The target is a MarR family DNA-binding transcriptional regulator from Alphaproteobacteria.

Target sequence: MARFTDDYLLYLLAQASHRASAEFHARLAGQGVAVSTWRILATLYPDSPATIGELARSCLAKQPTMTRQVARLEAQGLVKRRMAEGDRRRVVVRLTEKGRNMAAGLAAQARAHEMRLLAGLGEEAAARLKETLRGLLSEKGGSA

Starting binder sequence: DDDDDDDEEFSEWEIFEAIISIWDAIPDARNGLADSEDVKDALQLAKNLYRWAKRNGFSDDFLWFLKNKIKKLERFIAAQ

Predicted complex (target, then binder):
């Protein structure tokens, strides 16, 4: 008889995500890049400005944590805080040119890693998996 | 830790989000890429999830998994 956690989807997703990401996260560390930095850059890439609150939700972090992380990236010249177009009271975080170039390089590495990961699943199963995950995010009120 | 008696609740998606957040924090802490407050936030999240999961009858395997992450995060904090 299978244990509950052997079939519970969210445990499977968390474990699969962790195992699938481990090699890529080690590659980030070898480049001096925090996983948290990658999540912020990936969320903003190529040009998807976001408030601190939106970033916190997308990066699965609490807002005080995100505030500290954004400040560090701004000090490194990777992001800037700007007024949103059409709403000068709404402050968004946006990639600088330096940040976009870094994110592009990391995104290319992430895509190469994903191709290796999904080769074992096959193209049809990988496409179905992504479709299913998008559906779950939509249904559960996925905010982006 | 005795000072967190919150009746925190986790939805299914919040369980997933918490696990990912805890897992992401560990390599950053191990490699010196996280500040101390980031590691403490992850530790507190892991403790909250552990207490909630224990109250809700989650498997011993899951509870052991969370304890393992708590121990790792505590070691990283102690090493700061």
């Amino acid at each position: 008889m299978a244990r509950f956690t052997d079939d519970y989807l969210l445990y499977l997703l968390a474990q699969a995500s962790h195992r699938a990401s481990a090699e890529f996260h080690a590659r980030l560390a070898g480049q001096g890049v925090a996983v948290s930095t990658w999540r912020i850059l990936a969320t903003l890439y190529p040009d998807s400005p976001a408030t601190i609150g939106e970033l916190a939700r997308s990066c699965l972090a609490k807002q005080p944590t995100m505030t500290r992380q954004v400040a560090r990236l701004e000090a490194q010249g990777l992001v800037k805080r700007r007024m949103a177009e059409g709403d000068r009271r709404r402050v968004v975080v946006r990639l600088t040119e330096k940040g976009r170039n870094m994110a592009a390089g990391l995104a290319a590495q992430a895509r190469a890693h994903e191709m290796r990961l999904l080769a074992g699943l096959g193209e049809e199963a990988a496409a179905r998996l992504k479709e299913t995950l998008r559906g779950l995010l939509s249904e559960k009120g996925g905010s982006a | 830790d005795d000072d967190d008696d919150d009746d925190e609740e986790f939805s299914e998606w919040e369980i997933f989000e918490a696990i990912i957040s805890i897992w992401d924090a560990i390599p950053d802490a191990r490699n010196g890429l996280a500040d101390s407050e980031d590691v403490k936030d992850a530790l507190q999240l892991a403790k909250n999830l552990y207490r909630w999961a224990k109250r809700n009858g989650f498997s011993d395997d899951f509870l052991w998994f969370l304890k393992n992450k708590i121990k790792k995060l505590e070691r990283f904090i102690a090493a700061q």

All structures and binding effects described here are computed rather than measured, and may be mistaken.

## Variant 1: E12Q, I15T, D28E

Making E12Q, I15T and D28E in the starting binder's first helix is predicted to be severely damaging. Originally, binder Glu12 lies against target Leu10, Ile15 has no lasting contact, and Asp28 hydrogen-bonds to the backbone of target Val35 and Ser36. A longer glutamate might spoil that geometry, but the variant cannot be placed reliably on the target, so the cause is uncertain. The starting design remains the running best.

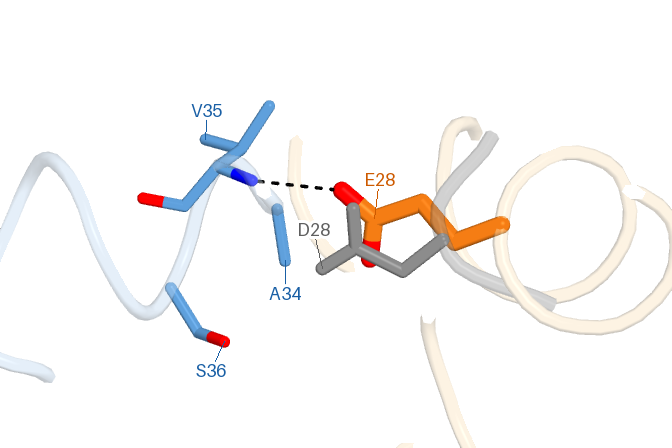
D28E beside target Ala34, Val35 and Ser36, with the old side chain gray, the new one orange and target residues blue. Each close-up shows one of several predicted models, with close polar atoms joined by dashes; some don't hold up in repeat predictions, and the text doesn't count them.

## Variant 2: I19Q, P27H, K71R

The replacements I19Q, P27H and K71R are expected to enhance affinity greatly. In helix 1, binder Pro27 only grazes target Val35, whereas His27 rests against both Val35 and His25. Removing a proline may also steady the helix. Binder Gln19 gives up the isoleucine's contact with target Ala14, and position 71 in helix 3 stays out of the interface. His27 is the likeliest contributor, though it is not tested alone. All three replacements enter the running best.

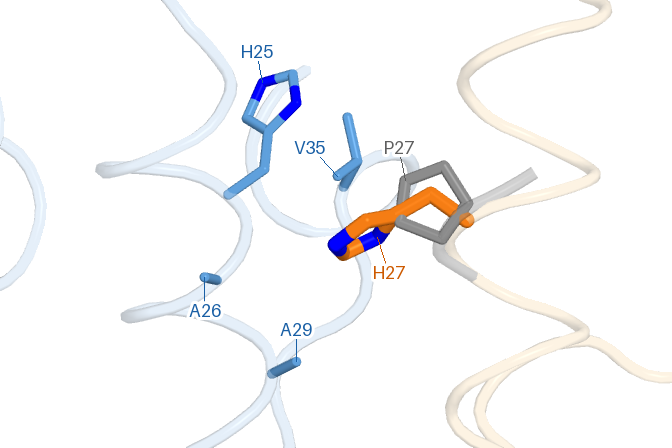
P27H with target His25, Ala26, Ala29 and Val35.

## Variant 3: I20L, E37G

Together, I20L and E37G are predicted to be harmless but no improvement, and neither is kept. Binder Leu20 meets target Leu60 as isoleucine does, consistent with their similar size and nonpolar character. In helix 2, Gly37 trades the glutamate's contact with target Arg68 for a backbone hydrogen bond to it, suggesting that this side chain is dispensable.

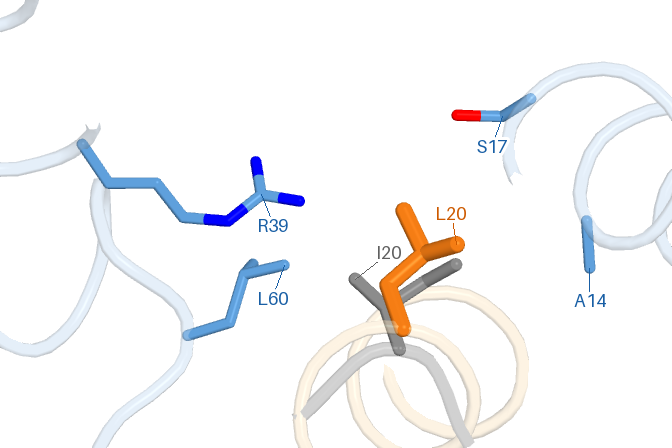
I20L among target Ala14, Ser17, Arg39 and Leu60.

## Variant 4: L33K, D35E

With L33K and D35E, in the loop after helix 1, computed binding goes down sharply. Binder Leu33 covers target Ala29, Gly32 and Ala34, a small nonpolar patch that probably suits lysine poorly, and Lys33 loses the Ala29 contact. Binder Glu35 also fails to keep the aspartate's salt bridge to target Arg72, although that need not be what matters. The running best stands.

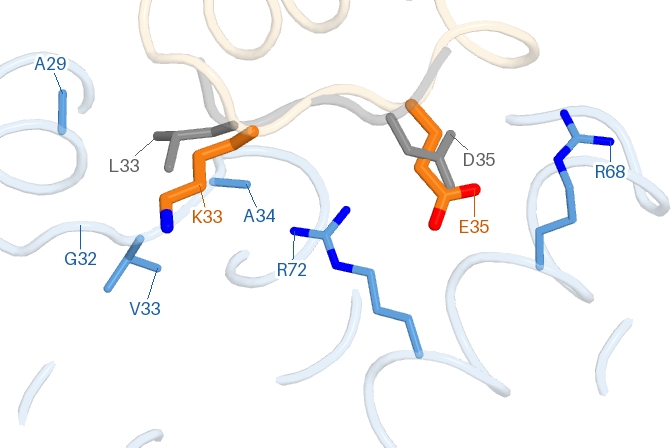
L33K and D35E near target Ala29, Gly32, Ala34 and Arg72.

## Variant 5: W13F, D28S, E37D

Combining W13F, D28S and E37D is predicted to be very harmful, and the variant is dropped. In the running best, binder Trp13 spans target Leu10, Leu136, Leu137 and Lys140. Phenylalanine offers less surface, serine may not reproduce the hydrogen bonds of binder Asp28, and Asp37 has less reach toward target Arg68. These remain guesses, because no dependable bound arrangement emerges.

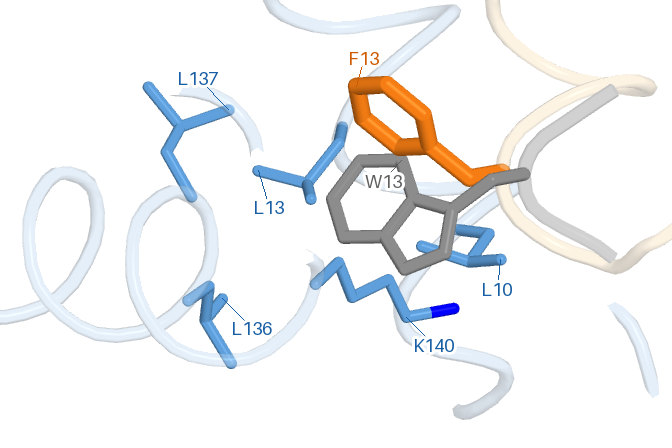
W13F with target Leu10, Leu13, Leu136, Leu137 and Lys140.

## Variant 6: F16V, E17D, D28G

The set F16V, E17D and D28G is expected to reduce affinity greatly and is not retained. Binder Val16 touches target Leu10 instead of Leu13 and Ala14, while binder Asp17 keeps target Leu60 but loses a salt bridge to Lys140. Binder Gly28 abandons target Ala34, Val35 and Ser36 altogether. Every variant replacing Asp28 has fared badly, which points to its importance without isolating it.

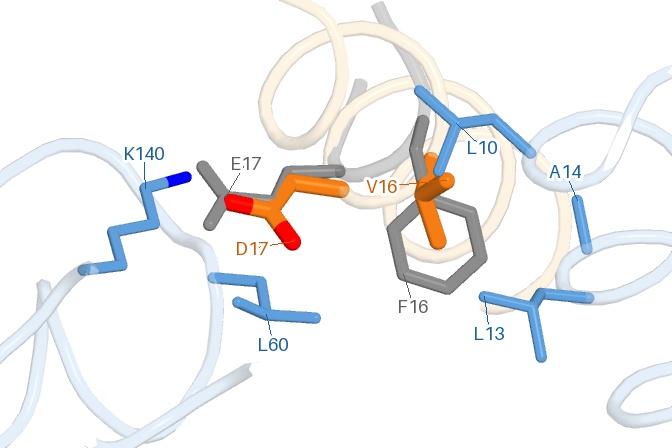
F16V and E17D near target Leu10, Leu13, Ala14, Leu60 and Lys140.

## Variant 7: E8Q, D24N, E37H

Computed binding goes down steeply with E8Q, D24N and E37H, so the running best is unchanged. Binder Asn24 still touches target Val35, but the neutral amide cannot form the aspartate's salt bridge to Arg39, a plausible cause of the decline. Binder positions 8 and 37 keep their contacts with target Lys62 and Arg68, the former only faint. The bridge from binder Glu17 to target Lys140 also disappears.

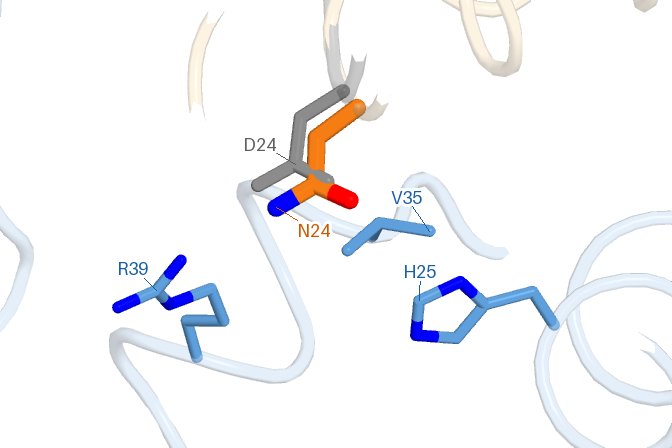
D24N with target His25, Val35 and Arg39.

## Variant 8: I20M, D41Q

The pair I20M and D41Q is predicted to be damaging and is set aside. Binder Met20 shifts from target Leu60 to the more polar Ser17. In helix 2, Gln41 preserves the hydrogen bond to target Thr65 but loses the salt bridge to Arg68. Either the lost nonpolar contact or the lost charge pair could be responsible.

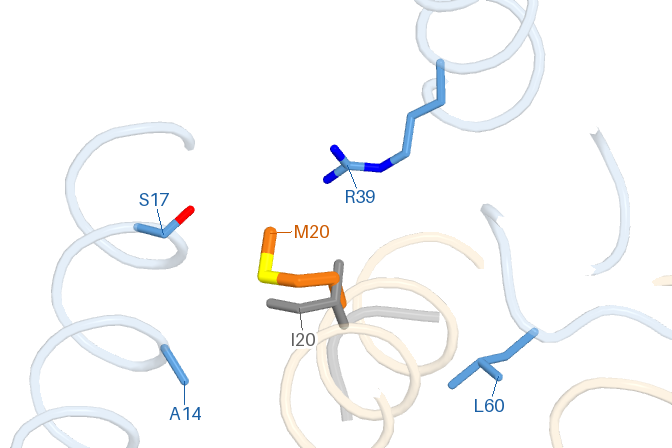
I20M among target Ala14, Ser17, Arg39 and Leu60.

## Variant 9: W23F, S59G

Introducing W23F and S59G is predicted to be highly advantageous. Binder Phe23 contacts target Ala14 and His18 just as tryptophan does, and Gly59, in the loop before helix 3, merely brushes target Phe4.

More changes nearby. Binder Ile15 now meets target Tyr8, and binder Gln19 touches target Ala14 and hydrogen-bonds to the Leu10 backbone, although binder Glu17 loses its bridge to target Lys140. The smaller ring, the more flexible loop or both may let helix 1 settle better. Both replacements join the running best.

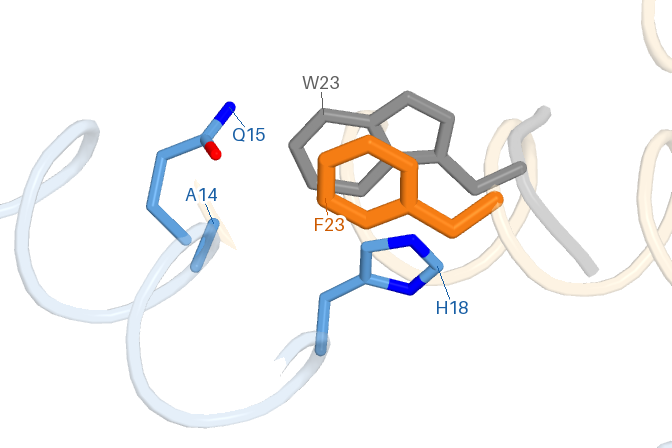
W23F beside target Ala14, Gln15 and His18.

## Variant 10: E12A, Q44Y, L45V

The replacements E12A, Q44Y and L45V are predicted to be tolerated, without gain, and are not adopted. Binder Ala12 retains only a trace of the contact with target Leu10, while Tyr44 and Val45 in helix 2 do not engage the target. Binder Ser21 loses its hydrogen bond to the backbone of target Leu60, perhaps offset by a new one from the backbone of binder Glu37 to target Arg68.

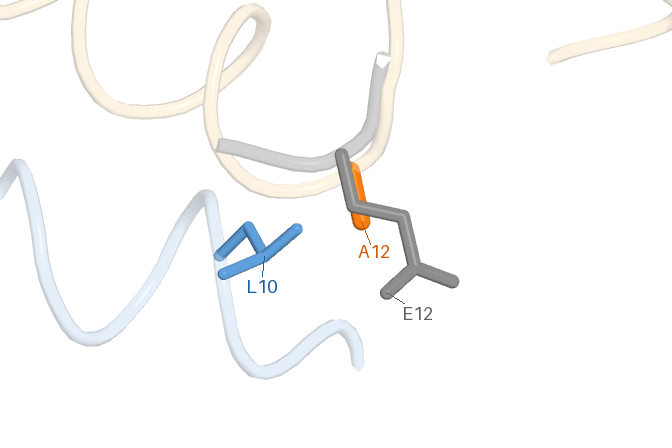
E12A next to target Leu10.

## Variant 11: F16V, D35A

With F16V and D35A, computed binding holds about level, and the running best stays. Binder Val16 here keeps the contacts with target Leu10, Leu13 and Ala14, so an aromatic ring seems unnecessary. Binder Ala35 forfeits the salt bridge to target Arg72, while binder Asp38 gains a possibly compensating hydrogen bond to target Gln69. The contact between binder Ile15 and target Tyr8 goes without evident cost.

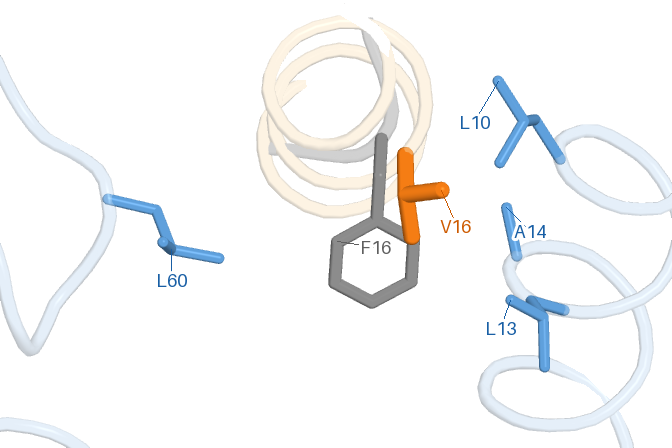
F16V among target Leu10, Leu13, Ala14 and Leu60.

## Variant 12: D35A, R75A

Pairing D35A with R75A is predicted to be harmless, though neither is carried forward. Binder position 75, in helix 3, has no stable target contact either way. Again the bridge from position 35 to target Arg72 vanishes and binder Asp38 finds target Gln69. Losing that bridge therefore seems insufficient to explain variant 4, leaving Lys33 or the longer Glu35 under suspicion.

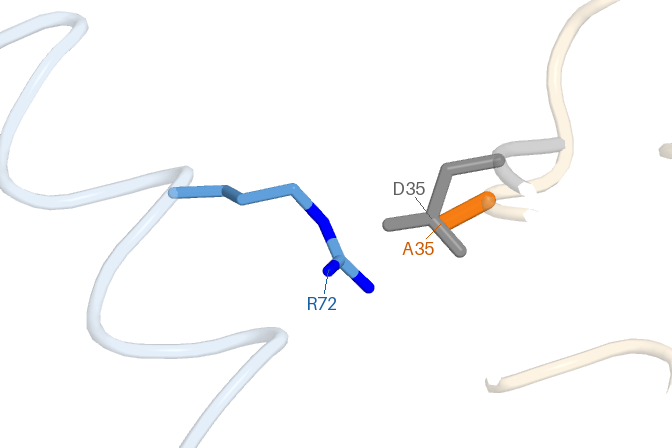
D35A next to target Arg72.

## Variant 13: E17L, F23Q, D61N

The combination E17L, F23Q and D61N is expected to reduce affinity substantially and is discarded. In helix 3, binder Asp61 hydrogen-bonds to the backbone of target Phe4 and Thr5 and to the Thr5 side chain. Asn61 loses all of this, suggesting that the site prefers a carboxylate. Binder Gln23 keeps target His18 but leaves Ala14, and binder Ile15, Gln19 and Ile20 also lose contacts. Leu17 still reaches target Leu60, so positions 23 and 61 look more responsible.

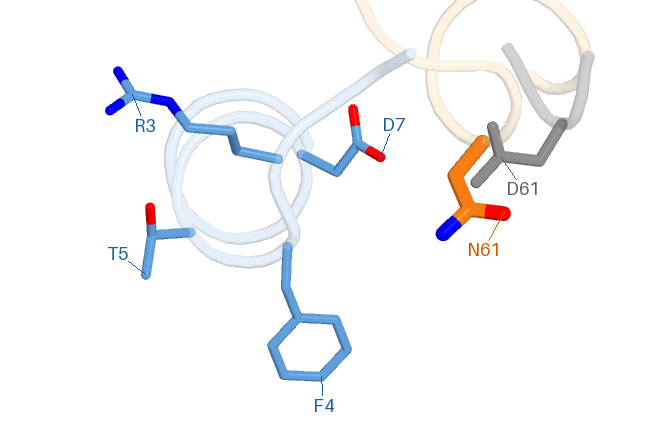
D61N with target Arg3, Phe4, Thr5 and Asp7.

## Variant 14: E12A, F16W, D35E

Computed binding goes down greatly with E12A, F16W and D35E, leaving the running best in place. Binder Trp16 gains target Leu60 but loses Leu10, and binder Trp13, Ile15 and Gln19 each lose a contact, as though the bulky ring displaces helix 1. Ala12 has little hold on target Leu10, but is tolerated in variant 10. Binder Glu35 touches target Arg72 without a salt bridge and, as in variant 4, may share the blame.

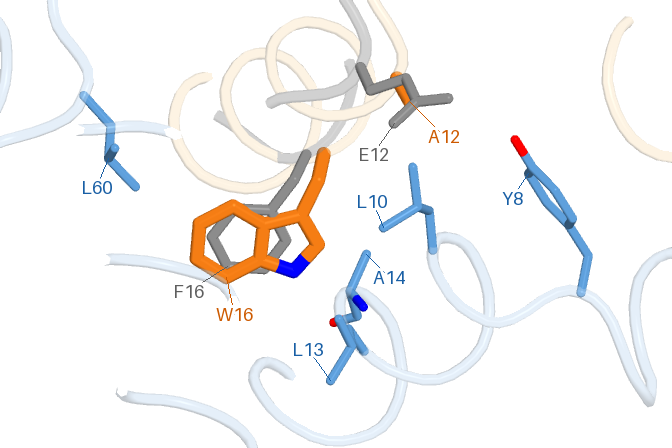
F16W and E12A near target Tyr8, Leu10, Leu13, Ala14 and Leu60.

## Variant 15: D41E, G59S

Making D41E along with the reversion G59S is predicted to be strongly harmful, and neither is kept. Binder Glu41 holds target Thr65 but loses the Arg68 salt bridge despite its unchanged charge, so length appears to matter. Two gains of variant 9 also vanish: binder Ile15 leaves target Tyr8, and Gln19 loses its hydrogen bond to target Leu10. Meanwhile, binder Glu17 regains its bridge to target Lys140. This reversal hints that Gly59 helps seat helix 1, but the replacements cannot be separated.

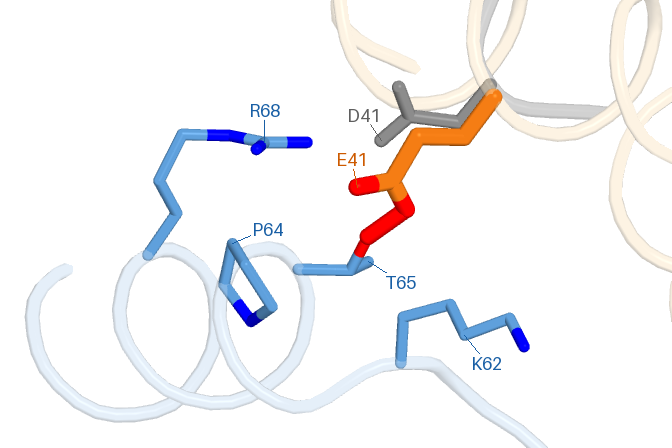
D41E with target Lys62, Pro64, Thr65 and Arg68.

## Variant 16: F62Y, F65Y

The helix 3 replacements F62Y and F65Y are predicted to be very damaging and are not adopted. Both rings stay against target Tyr11, and binder Tyr65 adds a hydrogen bond to target Gln15. However, binder Tyr62 loses target Phe4, binder Asp61 loses its bond to that residue's backbone, and Trp13 and Ile15 shed contacts in helix 1. Accommodating the polar hydroxyls may disturb more than the new bond repays.

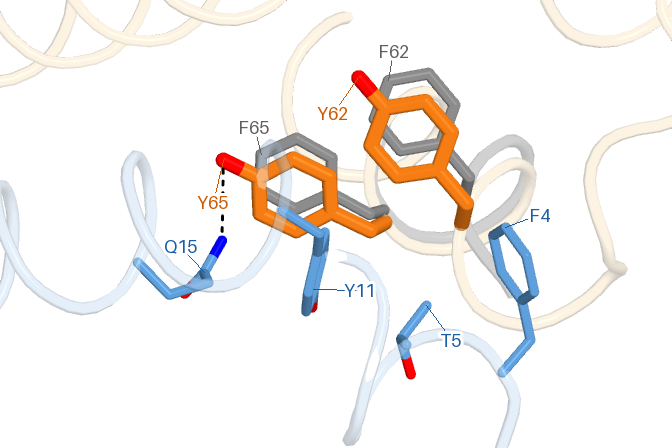
F62Y and F65Y beside target Phe4, Thr5, Tyr11 and Gln15.

## What the target wants from a binder

The best design overall is variant 9, which carries I19Q, W23F, P27H, S59G and K71R and is expected to bind far better than the start.

Final sequence: DDDDDDDEEFSEWEIFEAQISIFDAIHDARNGLADSEDVKDALQLAKNLYRWAKRNGFGDDFLWFLKNKIRKLERFIAAQ

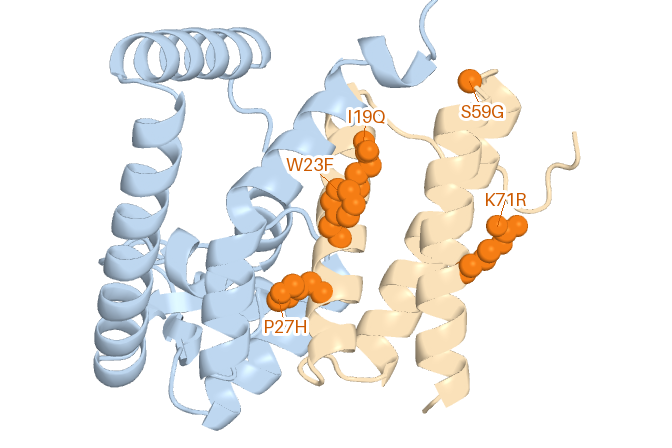
The final complex, with the target pale blue, the binder pale orange and side chains that differ from the start as orange spheres.

The predictions favor nonpolar side chains of the proper size along helix 1. Binder Trp13 lies against target Leu13 and Leu137, Phe16 or valine against Leu10, Leu13 and Ala14, Ile20 or leucine against Leu60, and Phe23 against Ala14 and His18. They also favor binder His27 beside target His25, Leu33 over target Ala29 and Ala34, and Phe62 and Phe65 against target Tyr11, with Gln19 and Gly59 as possible aids to seating.

The favored polar anchors are short aspartates. Binder Asp24 and Asp41 pair with target Arg39 and Arg68, while binder Asp28 and Asp61 hydrogen-bond to the target backbone. Binder positions 12, 35 and 37 appear able to accept small residues.

The predictions argue against lengthening or neutralizing those anchors, and against binder Trp16, Gln23, Lys33, Glu35 and paired tyrosines at 62 and 65. Because every variant combines replacements, each of these preferences is an inference.